The target is a DUF3168 domain-containing protein from Bacillota.

Target sequence: MIEVIIKNYLDSHLDVPSFLERPEKPPKQYILIEKTGSSKNDHINSATLAFQSYAESLFEAATLNEKLKNALEELIYEANVSKAKLNTDYNFTDPETKEYRYQAVYDFTF

Starting binder sequence: NLIVDNYEFVLKQVKRFDKRAKKIYGKLSPEQKEELLDVVKDFASKFVVYEPYLKDKESPEFKKAAEELLKGMKKIARLLKKLEKAQ

Backbone model:
Amino acid sequence: MIEVIIKNYLDSHLDVPSFLERPEKPPKQYILIEKTGSSKNDHINSATLAFQSYAESLFEAATLNEKLKNALEELIYEANVSKAKLNTDYNFTDPETKEYRYQAVYDFTF
Amino acid sequence: NLIVDNYEFVLKQVKRFDKRAKKIYGKLSPEQKEELLDVVKDFASKFVVYEPYLKDKESPEFKKAAEELLKGMKKIARLLKKLEKAQ
């Protein structure tokens, strides 16, 4: 499964843990990975994944999101993924909940 | 003029900016939030690039890293001051 391949890649390249499901006791900084769609056309697999970078402050979340994007830029050199393209990223923070986060949406071909 | 002379100074300033941003963020208009987030994102991208060089004063890239991060911190400071006064 593409999300497991990417989780293992991120865990080996970042010092912040990644998860496929929100943990019950999340660490202070983490990445949540969600597959939002997938398709297969002419034997080519495509998937869209959302990556949420959680931290305790605005700058920490922004920094984690940049580190995540840099790591995903290198993914095609180390995995059976032929394309990784940033669709969009944006801040997804609600200060009242104190969950500072960014979301980066990537399209993959594999 | 402050001179960035070590990595710990940058971390301390970023923590202070985070604290100031937290105090006003909920009061900002959508346009003001976007303005702050753009500057924060720009600084974060520079920080990720220059952080390794700033950790080592003997790095040949140390001076460049310090200069670029100082520019970013000044931009954040000016924006935060502007946004705080607008409240």

All structures and rankings here are computed, so every statement about binding is a prediction, not a measurement.

## Candidate 1

D18->R/A44->M ranks far lower than the starting minibinder, our first template. In the template, D18 on helix 1 hydrogen-bonds to target S57 and the backbone of target F59, while A44 on helix 2 rests against target A62. The candidate cannot be placed reliably. Lost hydrogen bonds or crowding could be responsible.

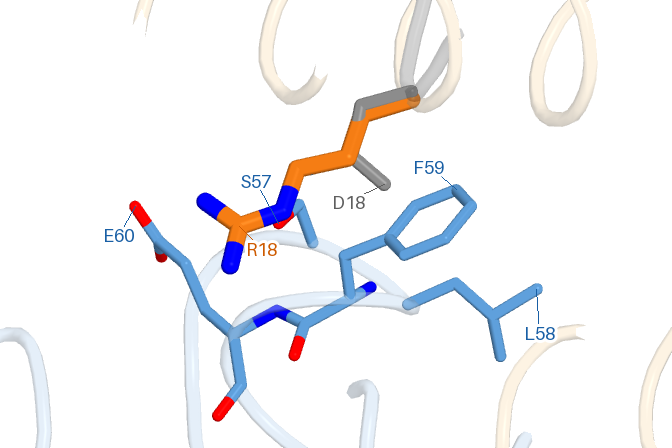
D18->R overlaid on the template's pose, with the old side chain gray, the new one orange, and target S57, L58, F59 and E60 blue. Here and below, any dashes link polar atoms that lie close in one sampled model; the description keeps to bonds found in a majority of the models.

## Candidate 2

V48->E/I76->L ranks about level with the template, which stays. On helix 2, glutamate keeps valine's contact with target K67 but loses target E66. On helix 3, leucine gives up isoleucine's contact with target F59. These contacts may be dispensable, or offset by new ones with target T93 and Y102.

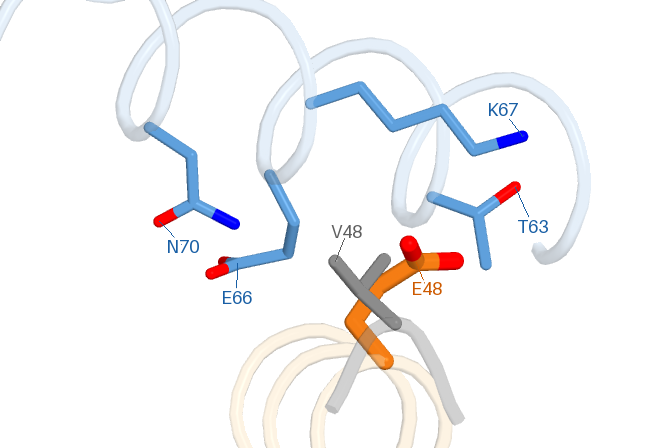
V48->E beside target T63, E66, K67 and N70.

## Candidate 3

With D18->L/A44->K, the design ranks far lower, and no dependable binding mode emerges. Leucine cannot make aspartate's side-chain hydrogen bonds, and lysine may be too long to fit against target A62. The two effects cannot be separated here.

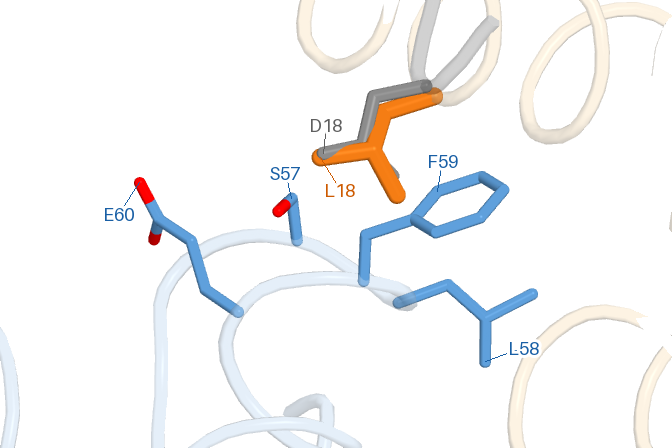
D18->L overlaid on the template's pose, near target S57 through E60.

## Candidate 4

S45->K/E58->N ranks higher and becomes the template. Binder position 45, on helix 2, touches target E66 before and after, while loop position 58 has no lasting target contact either way. A positive charge near E66 is plausibly helpful, but the contacts are unchanged and neither swap is tested alone.

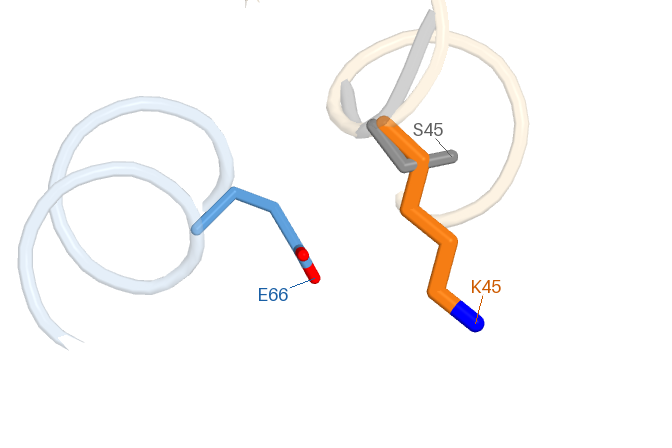
S45->K beside target E66.

## Candidate 5

V14->I leaves the rank essentially unchanged and is not kept. Both side chains reach from helix 1 to target F59, so the extra carbon seems to fit without adding anything.

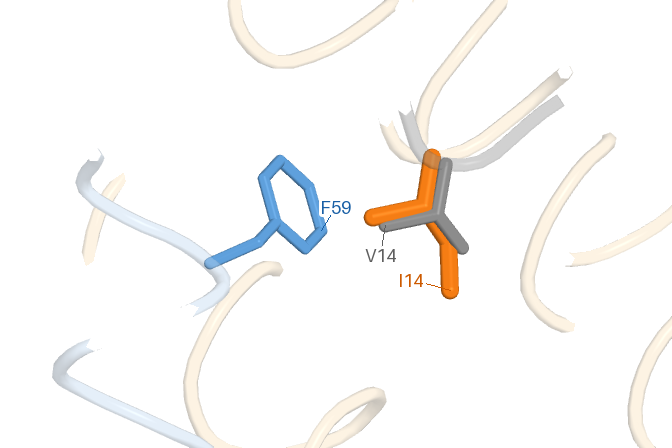
V14->I beside target F59.

## Candidate 6

E51->W ranks lower. The glutamate on helix 2 forms a salt bridge with target K67, whereas tryptophan finds no stable partner. Binder K22 also loses target Y100, and binder V48 loses target K67. The cost may come from these losses together.

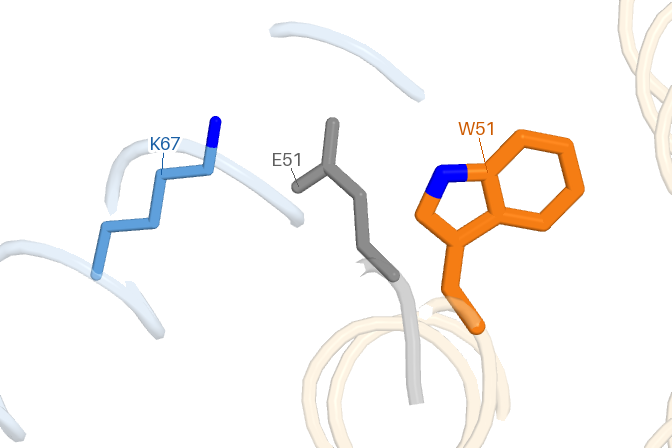
E51->W beside target K67.

## Candidate 7

The pair F17->W/F47->I ranks lower than the template. Position 17 on helix 1 still touches target F59, and position 47 on helix 2 still touches target T63. The new shapes may fit less well, but the contacts do not explain the drop.

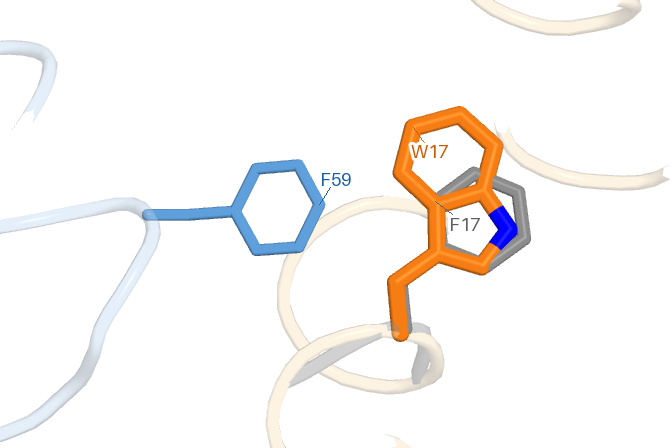
F17->W beside target F59.

## Candidate 8

D18->I/E51->D ranks far lower, and the model cannot settle on a complex. Isoleucine lacks the carboxylate that bonds to target S57 and F59. Aspartate at binder position 51 keeps its charge but has less reach toward target K67. Either change could contribute.

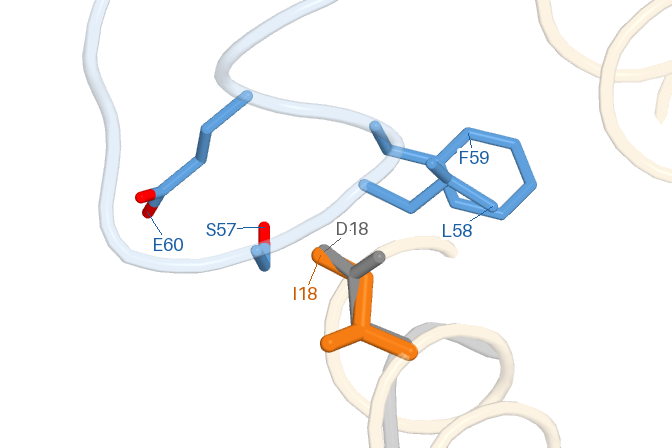
D18->I overlaid on the template's pose, near target S57 through E60.

## Candidate 9

Combining D18->I/K45->Y gives a far lower rank and no trustworthy pose. Tyrosine removes the positive charge beside target E66. However, the swap shared with candidate 8 is D18->I, which makes the missing aspartate the likelier cause.

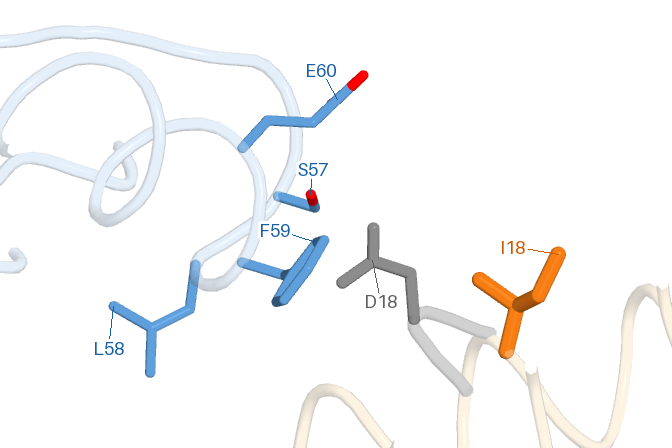
D18->I with target S57, L58, F59 and E60.

## Candidate 10

D18->V/V48->Y ranks far lower, with its placement on the target uncertain. Valine cannot replace the hydrogen bonds of binder D18, and tyrosine adds bulk where binder V48 meets target K67. Every candidate lacking D18 so far has lost a reliable pose, though each carries a second swap.

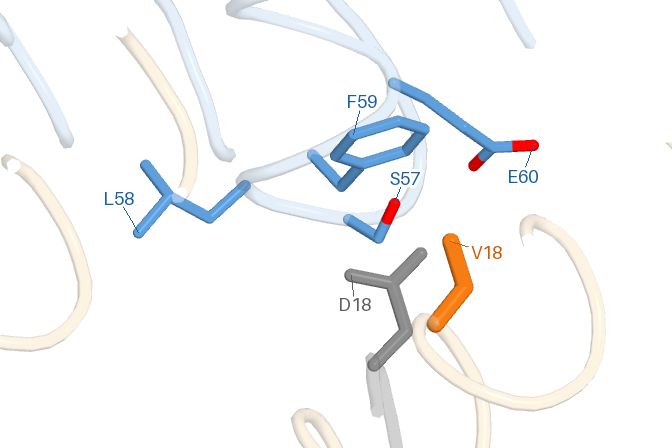
D18->V with target S57, L58, F59 and E60.

## Candidate 11

K45->Y alone ranks about the same, so the template keeps lysine. Tyrosine still lies against target E66, suggesting that a positive charge is optional here and that D18->I drives the fall in candidate 9. Binder E51 loses its salt bridge with target K67, perhaps offset by new hydrogen bonds to target Y102 and D89.

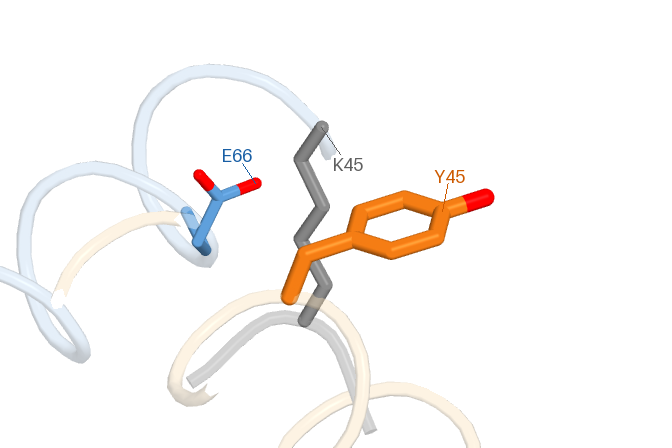
K45->Y beside target E66.

## Candidate 12

L37->G ranks far higher and becomes the template. The leucine on helix 2 sits against target L58 and N91. Glycine gives up that packing and makes a backbone hydrogen bond to target Y102. Binder Y25 and the backbone of binder K33 now hydrogen-bond to target N91, and Y25 also reaches target Y100. Meanwhile, binder F17 loses target F59, and binder F47 loses target T63.

Removing the side chain probably lets the helices settle closer to the target's strands. The Y102 bond alone is an unlikely explanation, since it also appears in candidates 2 and 11 without a gain. A residue can make contacts and still obstruct better ones.

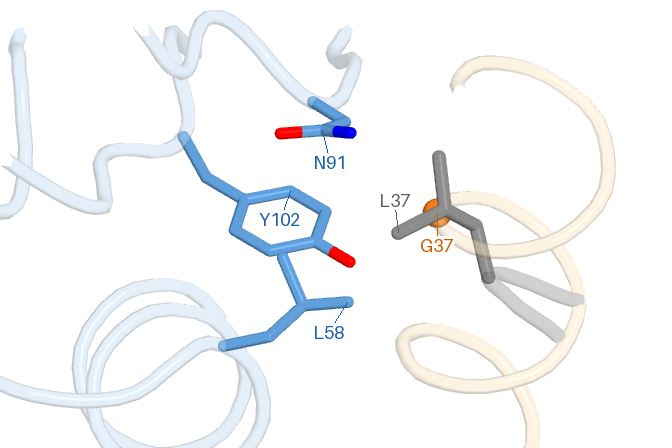
L37->G among target L58, N91 and Y102.

## Candidate 13

K41->Y ranks far lower than the new template. The lysine on helix 2 makes a salt bridge with target D89 and a hydrogen bond to its backbone. Tyrosine instead bonds to target N65, E66 and K69, while binder Y25 and K33 lose their bonds to target N91. New bonds to the target's helix apparently cannot replace those to its strands.

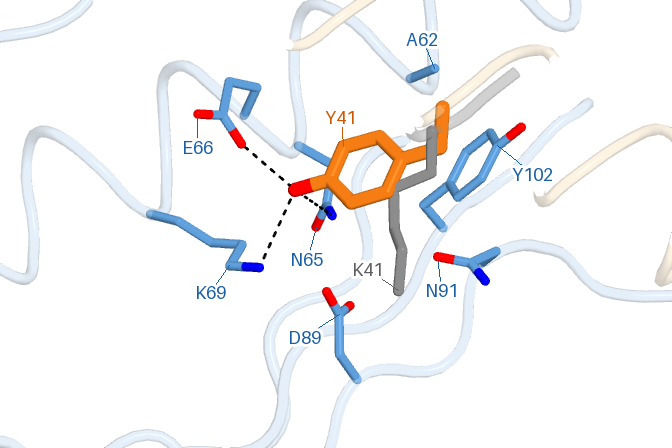
K41->Y among target N65, E66, K69, D89, N91 and Y102.

## Candidate 14

On its own, D18->L ranks lower. Leucine still touches target S57 and F59 but hydrogen-bonds to neither, which suggests that aspartate's value lies in its polar bonds. The pose survives this time, perhaps because the G37 template has more support elsewhere or because there is no second swap.

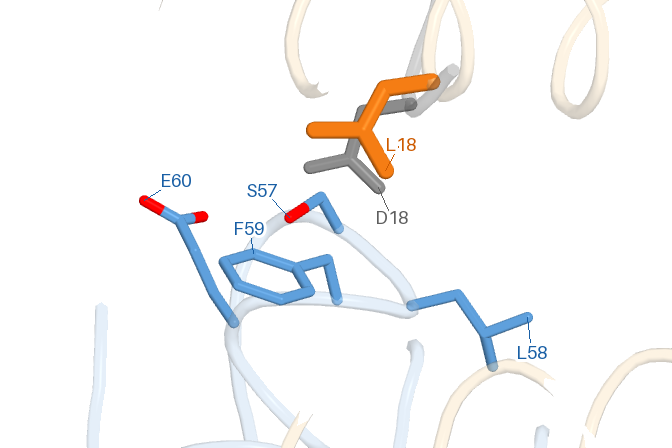
D18->L with target S57, L58, F59 and E60.

## Candidate 15

Y25->F/G37->S ranks lower. Without its hydroxyl, binder residue 25 loses the hydrogen bond to target N91, although the ring stays against target T93 and Y100. Serine keeps the backbone bond to target Y102 but now touches target N91, which also loses its bond from binder K33. Either swap could be disturbing this polar network.

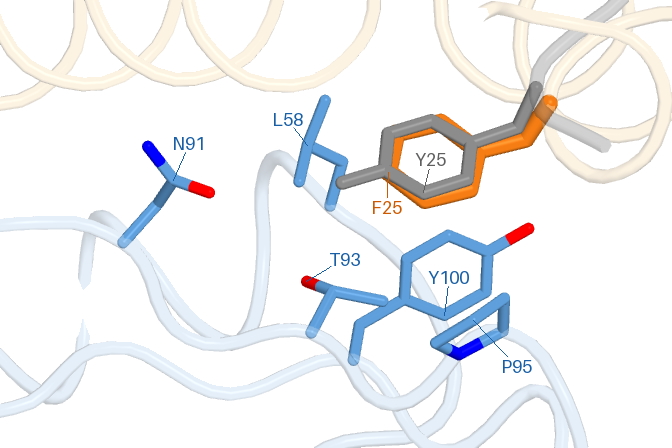
Y25->F among target L58, N91, T93, P95 and Y100.

## Candidate 16

With D18->L/G37->R, the rank is far lower. Leucine retains only a contact with target F59. Arginine keeps the backbone bond to target Y102, touches target L58 and bonds to target N91, yet binder K22 loses target E56, S57 and Y100. The drop exceeds that of D18->L alone, suggesting that bulk at position 37 displaces the binder.

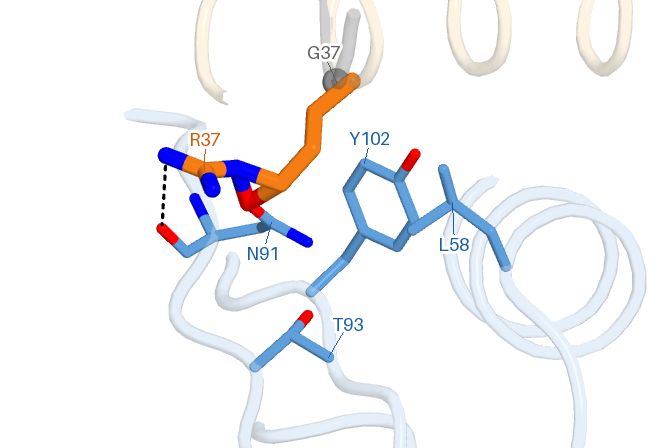
G37->R among target L58, N91, T93 and Y102.

## Candidate 17

V14->I/F47->Y roughly ties with the template and is not carried forward. Both binder positions touch target F59 before and after, so this hydrophobic patch appears to tolerate small additions without rewarding them.

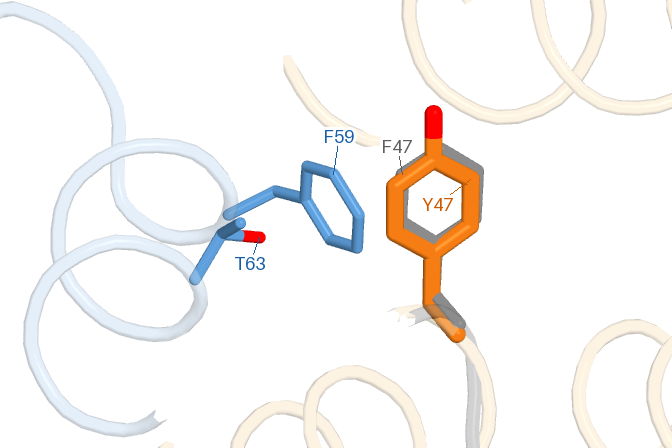
F47->Y beside target F59 and T63.

## Candidate 18

V48->A ranks lower. Valine only grazes target T63, E66, K67 and N70, and alanine holds no consistent contact. Such light contacts explain little, though the larger side chain may help cover the edge of the interface.

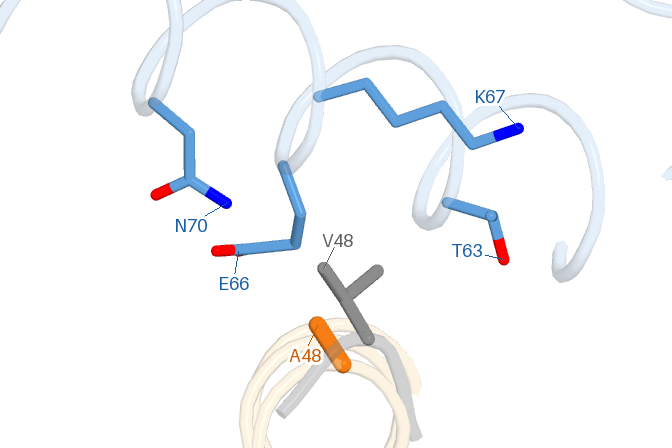
V48->A beside target T63, E66, K67 and N70.

## Candidate 19

G37->L/K45->S, which restores two starting residues, ranks far lower. Leucine returns to target L58 and N91, the backbone bond to target Y102 disappears, and binder Y25 loses target N91, T93 and Y100. Serine still touches target E66. This largely reverses candidate 12, so leucine is probably the main cause.

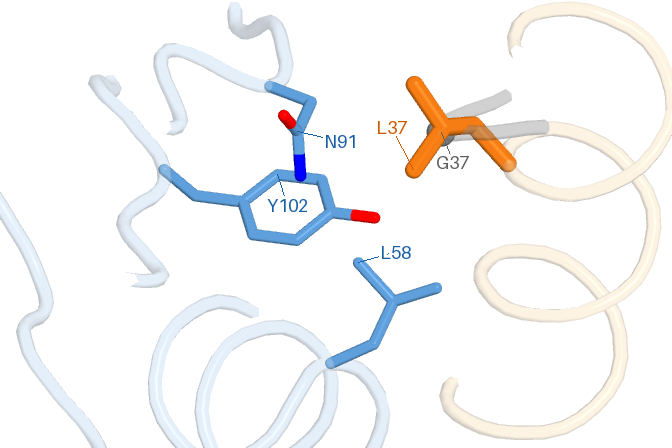
G37->L among target L58, N91 and Y102.

## The resulting design

The best design is candidate 12, which carries L37->G/S45->K/E58->N. It ranks far higher than the start and has a confidently predicted interface.

Final binder sequence: NLIVDNYEFVLKQVKRFDKRAKKIYGKLSPEQKEELGDVVKDFAKKFVVYEPYLKDKNSPEFKKAAEELLKGMKKIARLLKKLEKAQ

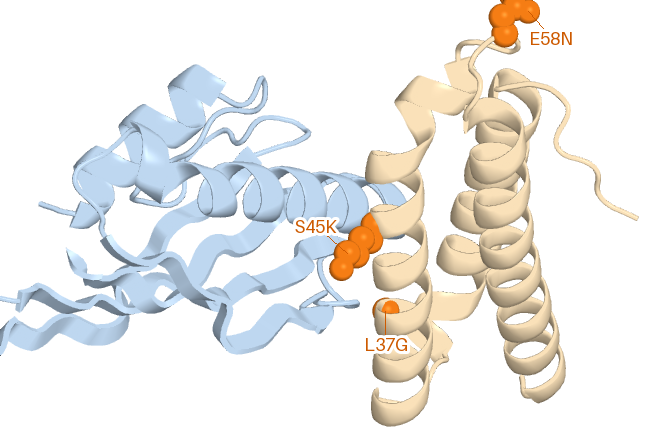
The final complex, with the target pale blue, the binder pale orange, and side chains that differ from the start as orange spheres.

## What this target wants

The predictions favor glycine at binder position 37, apparently because it leaves room for a polar network. Its backbone bonds to target Y102, binder Y25 and the K33 backbone bond to target N91, and binder K41 pairs with target D89. On helix 1, they favor aspartate at 18 for target S57 and the F59 backbone, with binder K22 bonding to the backbone of target E56.

Hydrophobic side chains complete the modelled interface: binder V14, L36, V40, F43 and F47 cover target L58 and F59, and binder A44 meets target A62. Binder position 45 accepts lysine or tyrosine, and 48 does better with valine than alanine.

The predictions argue against bulk at binder position 37, a nonpolar residue at 18, tyrosine at 41 and tryptophan at 51. Added contacts appear to be a poor trade when they cost the hydrogen bonds to target S57, D89 and N91.